A nanobody against a bacterial winged helix-turn-helix domain

The surface this nanobody covers is a patch of strands, loops and a helix end on its target, a bacterial winged helix-turn-helix domain-containing protein. All structures and binding effects here come from computation, not measurement.

Target sequence: MFKERREYMTELNPFKDNDPAIIQRLVFNLLNKGGKYSSADISIKLHISDPRGHIAKLRQKGVPILDEWCVSELGNRYKRYFIL

Starting nanobody: QVQLVETGGGLVQAGGSLRLSCAASGRTISNYLIAWFRQAPGTEREFVALITWNGSTLYADSVKGRFVISRDNDKNMAYLQMNSLKSEDTAIYYCGAVDVRRSGSPRDPSDYQYWGQGTQVTVSS

Residues are numbered sequentially along each chain, not by an antibody scheme. Every replacement is in the binder, and each mutant is built on and compared with the best design so far, initially the starting nanobody.

What is the expected effect on binding of tyrosine in place of Thr52 and lysine in place of Gly104?

Prediction: Binding is expected to diminish, and the mutant is dropped. Thr52, in CDR2, only grazes target Leu84, while Gly104, in CDR3, forms a backbone-to-backbone hydrogen bond with target Asp67. The mutant has no reliable pose. Either larger side chain could crowd the interface, and lysine also restricts a backbone that glycine leaves flexible.

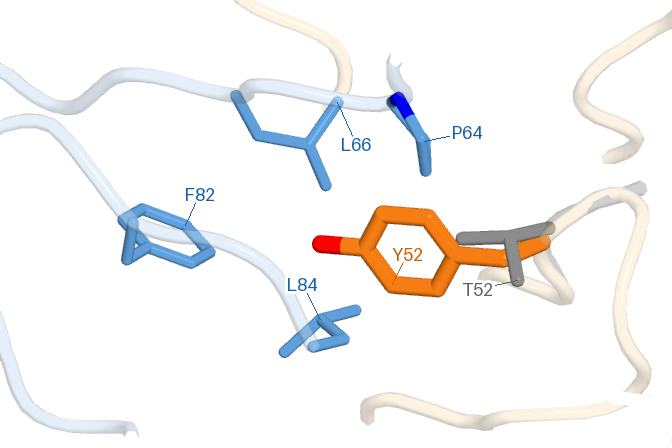
Tyrosine in place of Thr52, overlaid on the earlier pose near target Pro64, Leu66 and Leu84, with the old side chain gray, the new one orange and target residues blue. Throughout, dashed lines are the polar contacts of just the one model drawn; only those that persist from model to model count as bonds in the text.

Is binding preserved with threonine in place of both Leu33 and Ser105?

Prediction: No, it is greatly reduced. Leu33, in CDR1, rests against target Leu66, and Ser105, in CDR3, hydrogen-bonds to target Asp67. Threonine offers less greasy surface than leucine and more bulk than serine. Either change might explain why no dependable pose emerges.

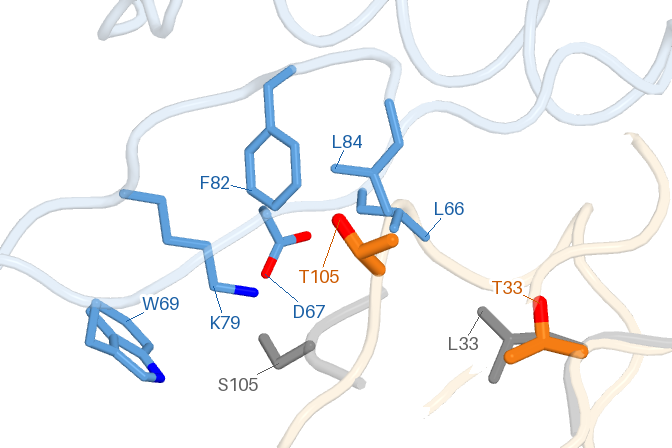
Threonine in place of Leu33 and Ser105, overlaid on the earlier pose near target Leu66 and Asp67.

Is it bad news for binding to put methionine in place of Ile34, serine in place of Thr52, isoleucine in place of Ser56 and alanine in place of Thr57?

Prediction: Yes, binding suffers badly. Ile34 has no steady target contact, and both threonines just brush target Leu84. Ser56 lies against that leucine and hydrogen-bonds to its backbone. An isoleucine side chain cannot make such a bond, which makes it a suspect, but the mutant's placement is too uncertain to assign blame.

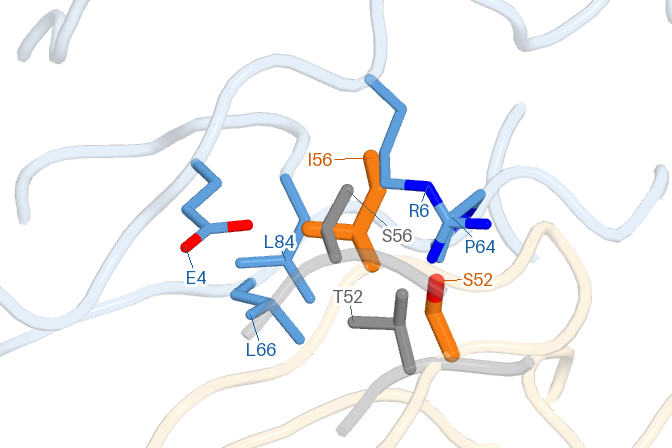
Isoleucine in place of Ser56 and serine in place of Thr52, near target Arg6, Pro64 and Leu84.

If the binder carried serine in place of Thr52, proline in place of Trp53, arginine in place of Ser105 and tryptophan in place of Pro106, would binding get stronger?

Prediction: Yes, much stronger, and this mutant becomes the best design so far. The pose shifts. In CDR3, Trp106 keeps proline's contact with target Leu66 and adds a hydrogen bond to the backbone of target Asp67, while Arg105 gives up serine's bond to that aspartate. The unchanged Arg107 gains a salt bridge with target Glu68.

In CDR2, Pro53 keeps the old tryptophan's contact with target Pro64 but loses target Leu12, and Ser52 grazes Pro64 instead of Leu84. Trp106 is an appealing explanation, since it offers both a broad ring and a hydrogen-bond donor, but this mutant cannot apportion credit.

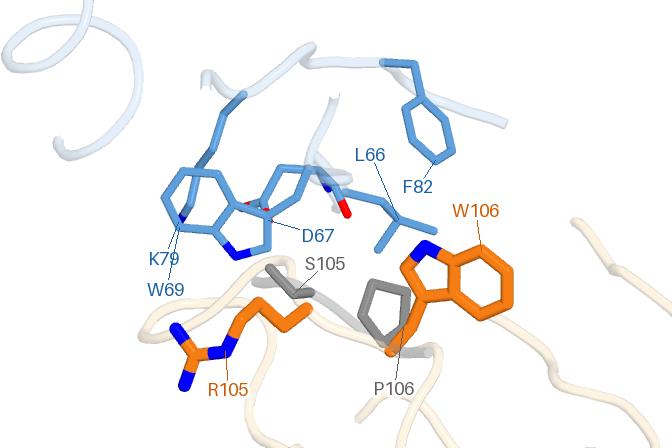
Tryptophan in place of Pro106 and arginine in place of Ser105, near target Leu66, Asp67 and Phe82.

What should phenylalanine in place of both Leu50 and Leu58 do to binding?

Prediction: It should diminish binding sharply, so neither is kept. Both CDR2 leucines sit at the fringe of target Leu84. Larger rings might seem a way to close the gap, yet the mutant finds no convincing pose. Such slight contacts do not explain the loss.

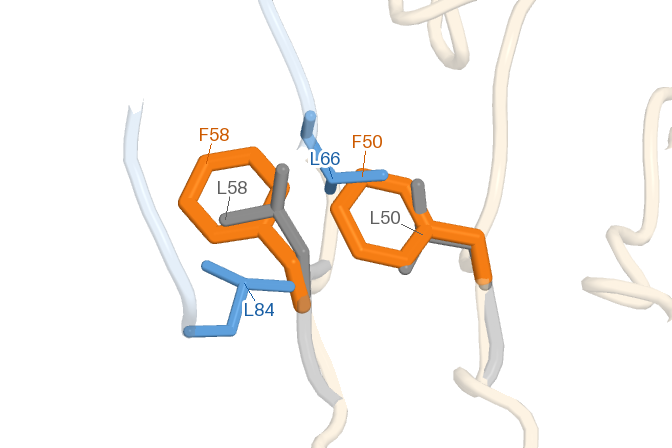
Phenylalanine in place of Leu50 and Leu58, overlaid on the earlier pose near target Leu66 and Leu84.

Does binding hold up with tyrosine in place of Leu33?

Prediction: No, it falls a long way. Leucine packs against target Leu66, whereas with tyrosine the binder cannot be placed with confidence. This replacement is alone responsible, perhaps because the longer, rigid ring does not fit the interface as currently arranged.

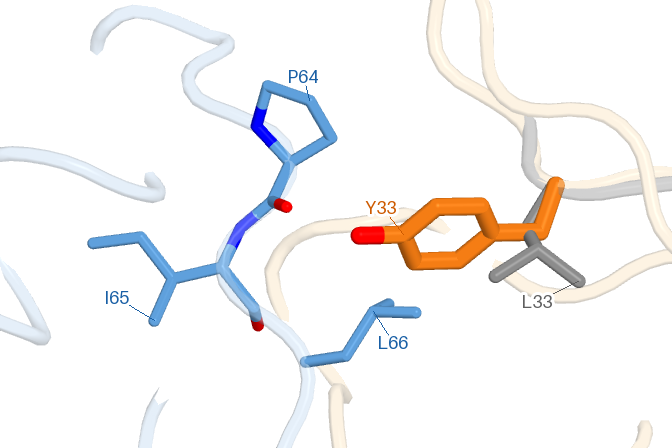
Tyrosine in place of Leu33, overlaid on the earlier pose near target Pro64, Ile65 and Leu66.

Would binding suffer with glutamate in place of Leu33, phenylalanine in place of Asn54, threonine in place of Val100 and tyrosine in place of Arg107?

Prediction: Yes, severely, with no reliable pose. Leu33, Asn54 and Val100 lie against target Leu66, Leu12 and Pro64 respectively, and Arg107 pairs with target Glu68. The mutant brings charge and polarity to greasy contacts and removes the charge behind a salt bridge. Any of these could contribute.

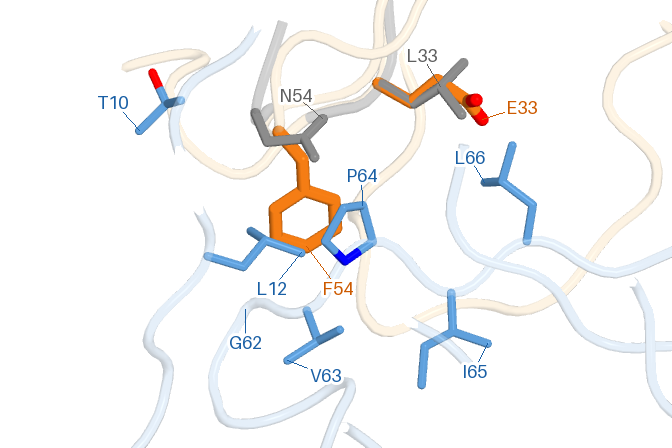
Phenylalanine in place of Asn54 and glutamate in place of Leu33, overlaid on the earlier pose near target Leu12, Pro64 and Leu66.

Would proline in place of Arg101 and asparagine in place of Ser103 strengthen binding?

Prediction: No, binding would weaken greatly. Arg101, in CDR3, lies across target Arg59, Gln60 and Gly62 at the helix end, while Ser103 only skims Arg59. Proline lacks arginine's reach and constrains the loop, a plausible but unisolated reason why the pose becomes uncertain.

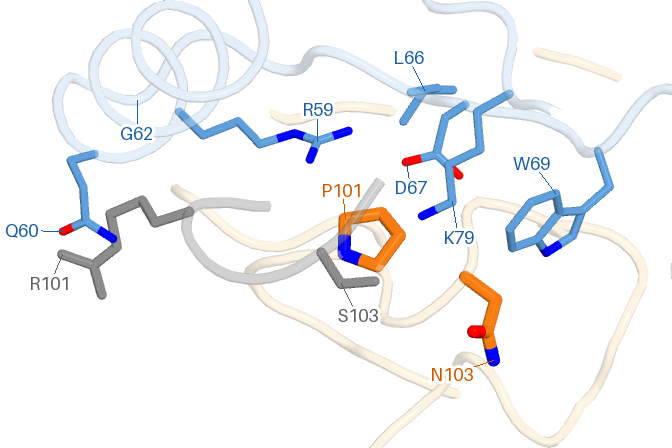
Proline in place of Arg101 and asparagine in place of Ser103, overlaid on the earlier pose near target Arg59, Gln60 and Gly62.

How is binding expected to respond to leucine in place of Val98 and serine in place of Arg105?

Prediction: Binding is expected to improve, and both replacements enter the best design so far. Arg105 hardly reaches target Asp67, but the restored serine hydrogen-bonds to both Asp67 and target Lys79. Trp106 also gains a bond to target Glu68. A small hydroxyl can donate and accept, which seems to suit this oppositely charged pair. Position 98 has no steady target contact before or after, though an indirect contribution remains possible.

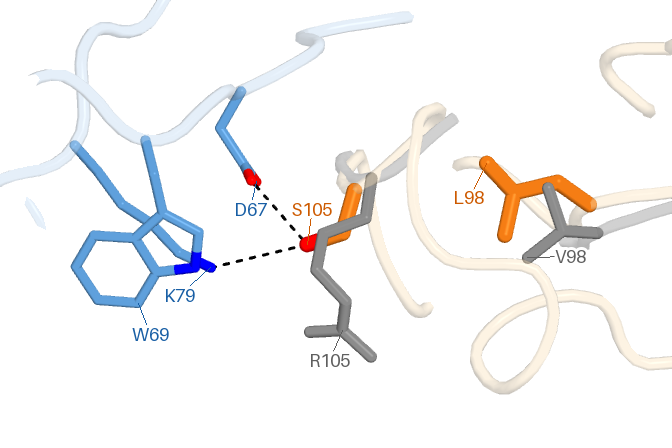
Serine in place of Arg105 and leucine in place of Val98, shown with target Asp67, Trp69 and Lys79.

Is binding maintained with aspartate in place of Asn54 and leucine in place of Val100?

Prediction: Yes, it is essentially preserved, and the best design so far stays unchanged. Leu100 keeps valine's contact with target Pro64 and extends to target Leu66. Position 54 remains marginal, and Ser56 loses its bond to the backbone of target Leu84. The gain and loss may cancel.

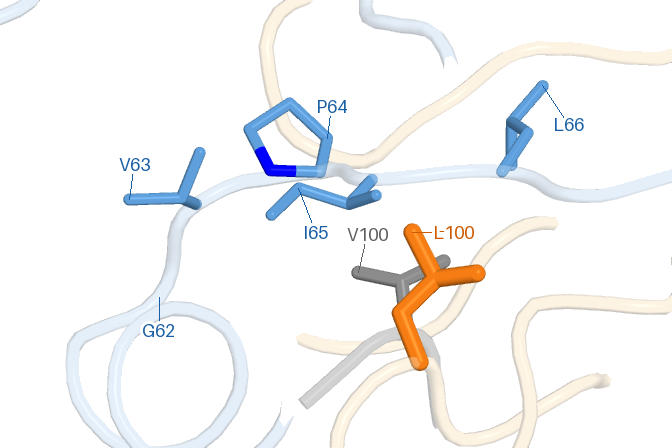
Leucine in place of Val100, near target Pro64 and Leu66.

Is proline in place of Trp106 bad news for binding?

Prediction: Yes, binding drops steeply. Tryptophan packs against target Leu66 and Phe82 and hydrogen-bonds to target Glu68 and the backbone of Asp67. Proline retains only the Leu66 contact, and neighboring Ser105 loses its bond to target Lys79. This lone replacement isolates the value of Trp106, probably its combination of size and hydrogen bonding.

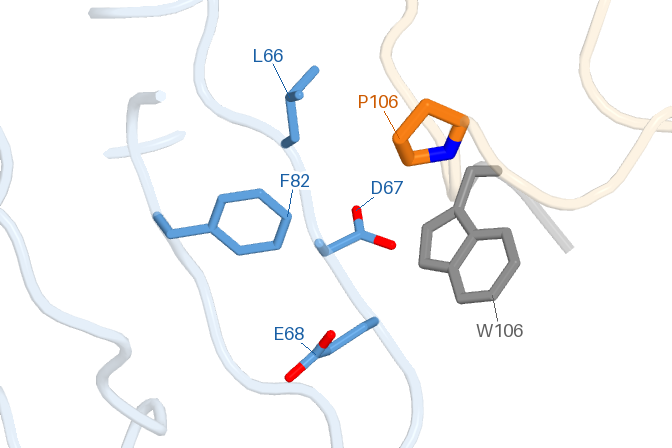
Proline in place of Trp106, near target Leu66, Asp67, Glu68 and Phe82.

With alanine in place of Val100 and phenylalanine in place of Ser103, would the binder hold more tightly?

Prediction: No, it would hold far more weakly and lack a dependable pose. Alanine trims the side chain that covers target Pro64, while phenylalanine adds bulk where serine merely brushes target Arg59. Lost packing and crowding are both possible causes.

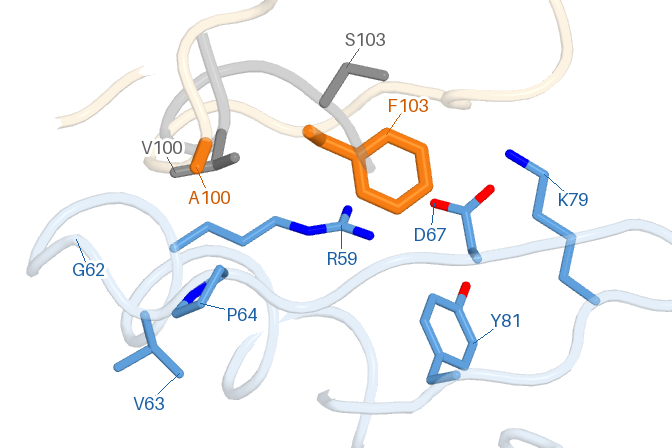
Phenylalanine in place of Ser103 and alanine in place of Val100, overlaid on the earlier pose near target Arg59 and Pro64.

What effect on binding is expected from isoleucine in place of Leu33, serine in place of Asn54, alanine in place of Thr57 and tyrosine in place of Arg107?

Prediction: A large loss is expected, with no trustworthy pose. Asn54 and Thr57 only graze the region around target Leu84, and Arg107 now scarcely meets target Glu68. Only Leu33 has a firm contact, with target Leu66. Isoleucine's different branching could disturb it, but the other replacements cannot be excluded.

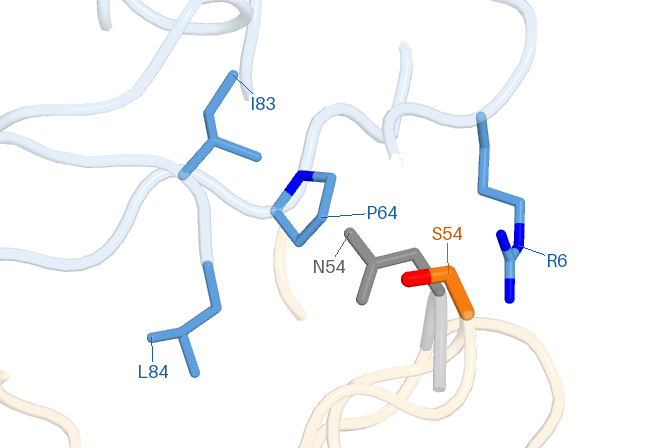
Serine in place of Asn54, overlaid on the earlier pose near target Pro64, Ile83 and Leu84.

Is binding preserved with arginine in place of Ser56 and proline in place of Trp106?

Prediction: No, it is reduced, and the pose shifts. Arg56 still lies against target Leu84 but loses serine's bond to its backbone and brings positive charge close to target Arg6. Pro106 again keeps only target Leu66, and Ser105 lets go of target Lys79. The loss is smaller than with proline alone, so the arginine cannot be called harmful despite its like-charged neighbor.

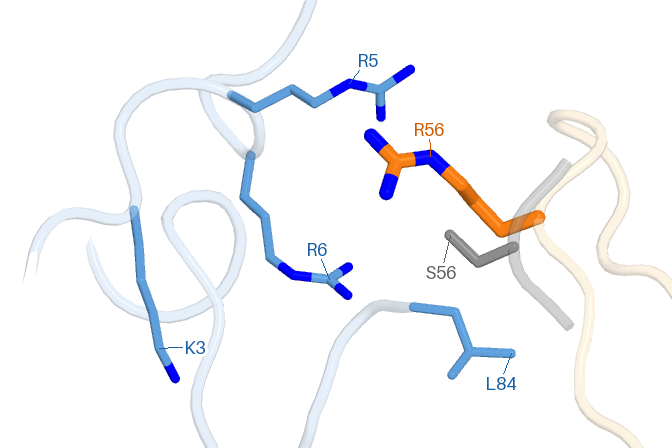
Arginine in place of Ser56, near target Arg6 and Leu84.

On the present design, is tyrosine in place of Leu33 bad news for binding?

Prediction: No, binding rises, making this the best design so far. Where leucine meets only target Leu66, tyrosine covers Pro64 as well and hydrogen-bonds to the backbone of target Pro64 and Ile65. Val100 gains contact with target Gly62. A ring tipped with a hydroxyl seems well matched to greasy side chains beside exposed backbone.

The same replacement fares badly before Leu98 and Ser105 are in place. One or both presumably let the interface accommodate it, so a rejected replacement can deserve another try once its surroundings change.

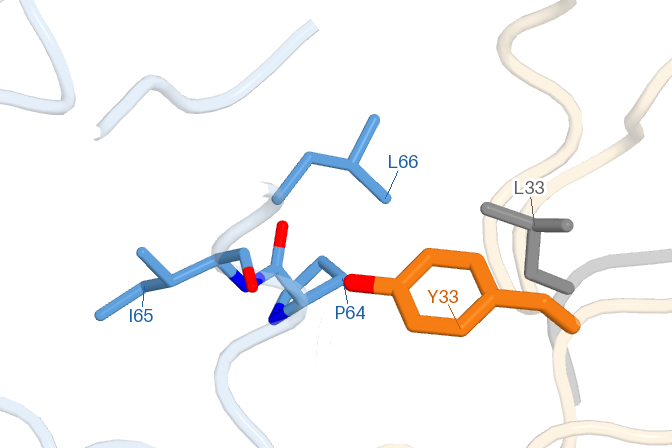
Tyrosine in place of Leu33, near target Pro64, Ile65 and Leu66.

If the binder carried methionine in place of Asn54, isoleucine in place of Ser56, glutamate in place of Arg101 and tryptophan in place of Arg107, would binding strengthen?

Prediction: No, it would weaken greatly, leaving no credible pose. Arg101 lies along target Arg59 and Gln60, its backbone bonding to Gln60, and Ser56 rests on target Leu84. Asn54 and Arg107 make only glancing contacts. Glutamate might seem a natural partner for target Arg59, but any such benefit fails to show in this combination.

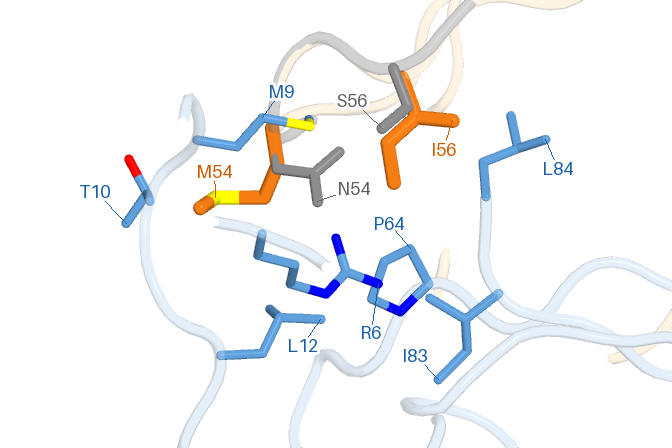
Isoleucine in place of Ser56 and methionine in place of Asn54, overlaid on the earlier pose near target Met9, Leu12 and Leu84.

What is tyrosine in place of Arg107 expected to do to binding?

Prediction: It is expected to diminish binding and is not kept. Arginine only grazes target Glu68, whereas tyrosine packs against it and bonds to the backbone of target Trp69. Binder Gly104 and Ser105 gain bonds to target Asp67, and binder Leu58 settles against target Leu84. However, Ser105 loses target Lys79, and Trp106 loses its Asp67 backbone bond and its packing on Glu68. The new contacts apparently displace more valuable ones.

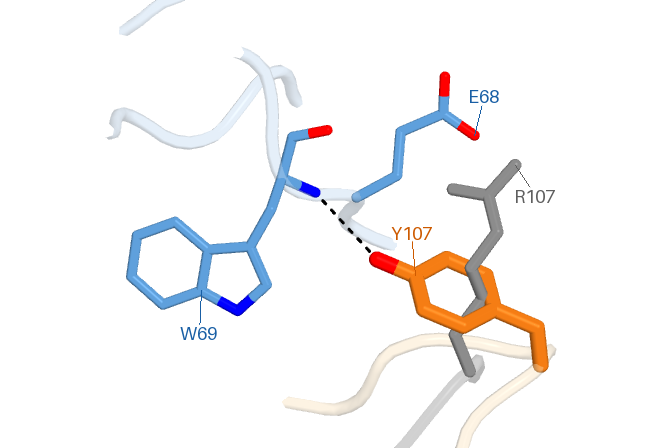
Tyrosine in place of Arg107, near target Glu68 and Trp69.

Does binding survive methionine in place of Ile34 and alanine in place of Thr57?

Prediction: Yes, it stays about the same, and neither replacement is carried forward. Position 34 still has no steady target contact, position 57 still skims target Leu84, and binder Leu58 gains packing there. These peripheral positions appear tolerant, at least of this pair.

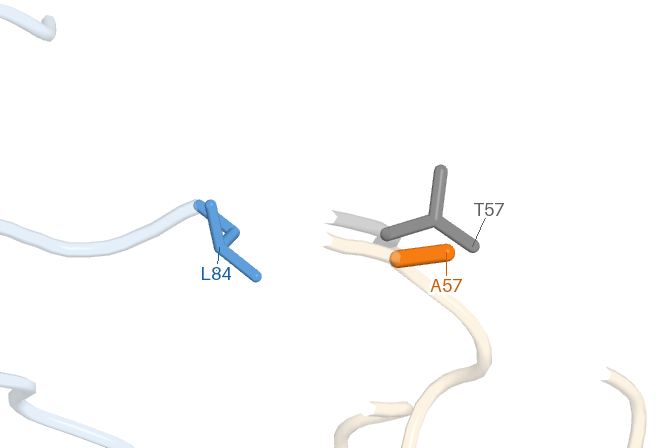
Alanine in place of Thr57, near target Leu84.

Would leucine in place of Tyr33 and glycine in place of Trp106 be bad news for binding?

Prediction: Yes, binding suffers. Leu33 keeps target Leu66 but gives up tyrosine's backbone bonds and its cover of Pro64. Gly106 makes no steady contact at all. The pose shifts, and Arg101 loses its packing on target Arg59 and its bond to Gln60. Pro53 gains packing on target Pro64, and Gly104 and Ser105 form backbone bonds with target Asp67, though Ser105 loses its former bond there. These adjustments apparently cannot make up for the missing rings.

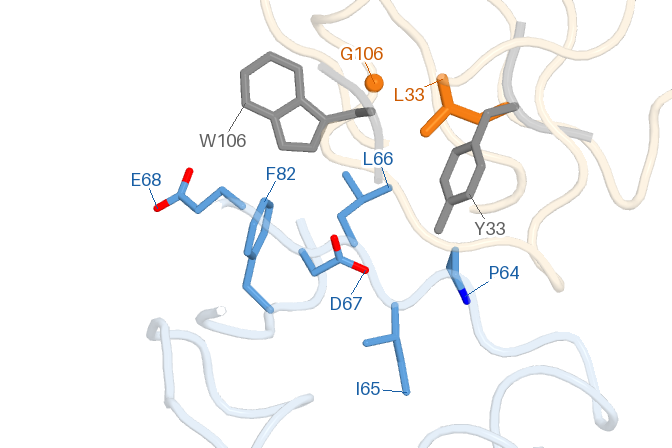
Leucine in place of Tyr33 and glycine in place of Trp106, near target Pro64, Leu66, Asp67 and Phe82.

The best design overall carries tyrosine in place of Leu33, serine in place of Thr52, proline in place of Trp53, leucine in place of Val98 and tryptophan in place of Pro106. It is predicted to bind far better than the starting nanobody, with a confidently modelled interface.

Final nanobody: QVQLVETGGGLVQAGGSLRLSCAASGRTISNYYIAWFRQAPGTEREFVALISPNGSTLYADSVKGRFVISRDNDKNMAYLQMNSLKSEDTAIYYCGALDVRRSGSWRDPSDYQYWGQGTQVTVSS

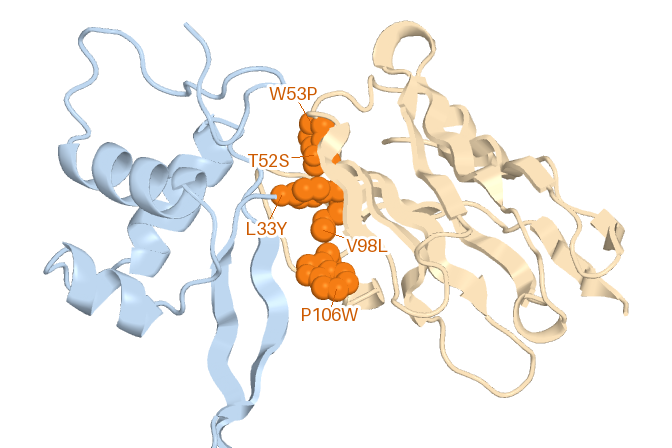
The whole final complex, with the target pale blue, the binder pale orange and side chains that differ from the start shown as orange spheres.

Against this target, the predictions favor aromatic side chains that also hydrogen-bond, placed around target Leu66. Binder Trp106 covers target Leu66, Glu68 and Phe82 while bonding to Glu68 and the Asp67 backbone. Binder Tyr33 covers target Pro64 and Leu66 and bonds to the Pro64 and Ile65 backbone, though its benefit appears only with Leu98 and Ser105 present.

Beside these, the predictions favor small residues facing the target strands: Gly104 pairs with the backbone of target Asp67, and Ser105 links target Asp67 and Lys79. Position 100 suits a medium hydrophobic side chain, valine or perhaps leucine, over target Pro64. At the edges, Arg101 lies along target Arg59 and Gln60, and Ser56 rests on target Leu84, though neither is tested alone.

The predictions argue against shrinking Trp106, against tyrosine at 107 and against phenylalanine at both 50 and 58. With less certainty, they also discourage bulk at 103 or 104 and polar or very small residues at 100. They favor an added contact only when the network around binder Ser105 and Trp106 stays intact.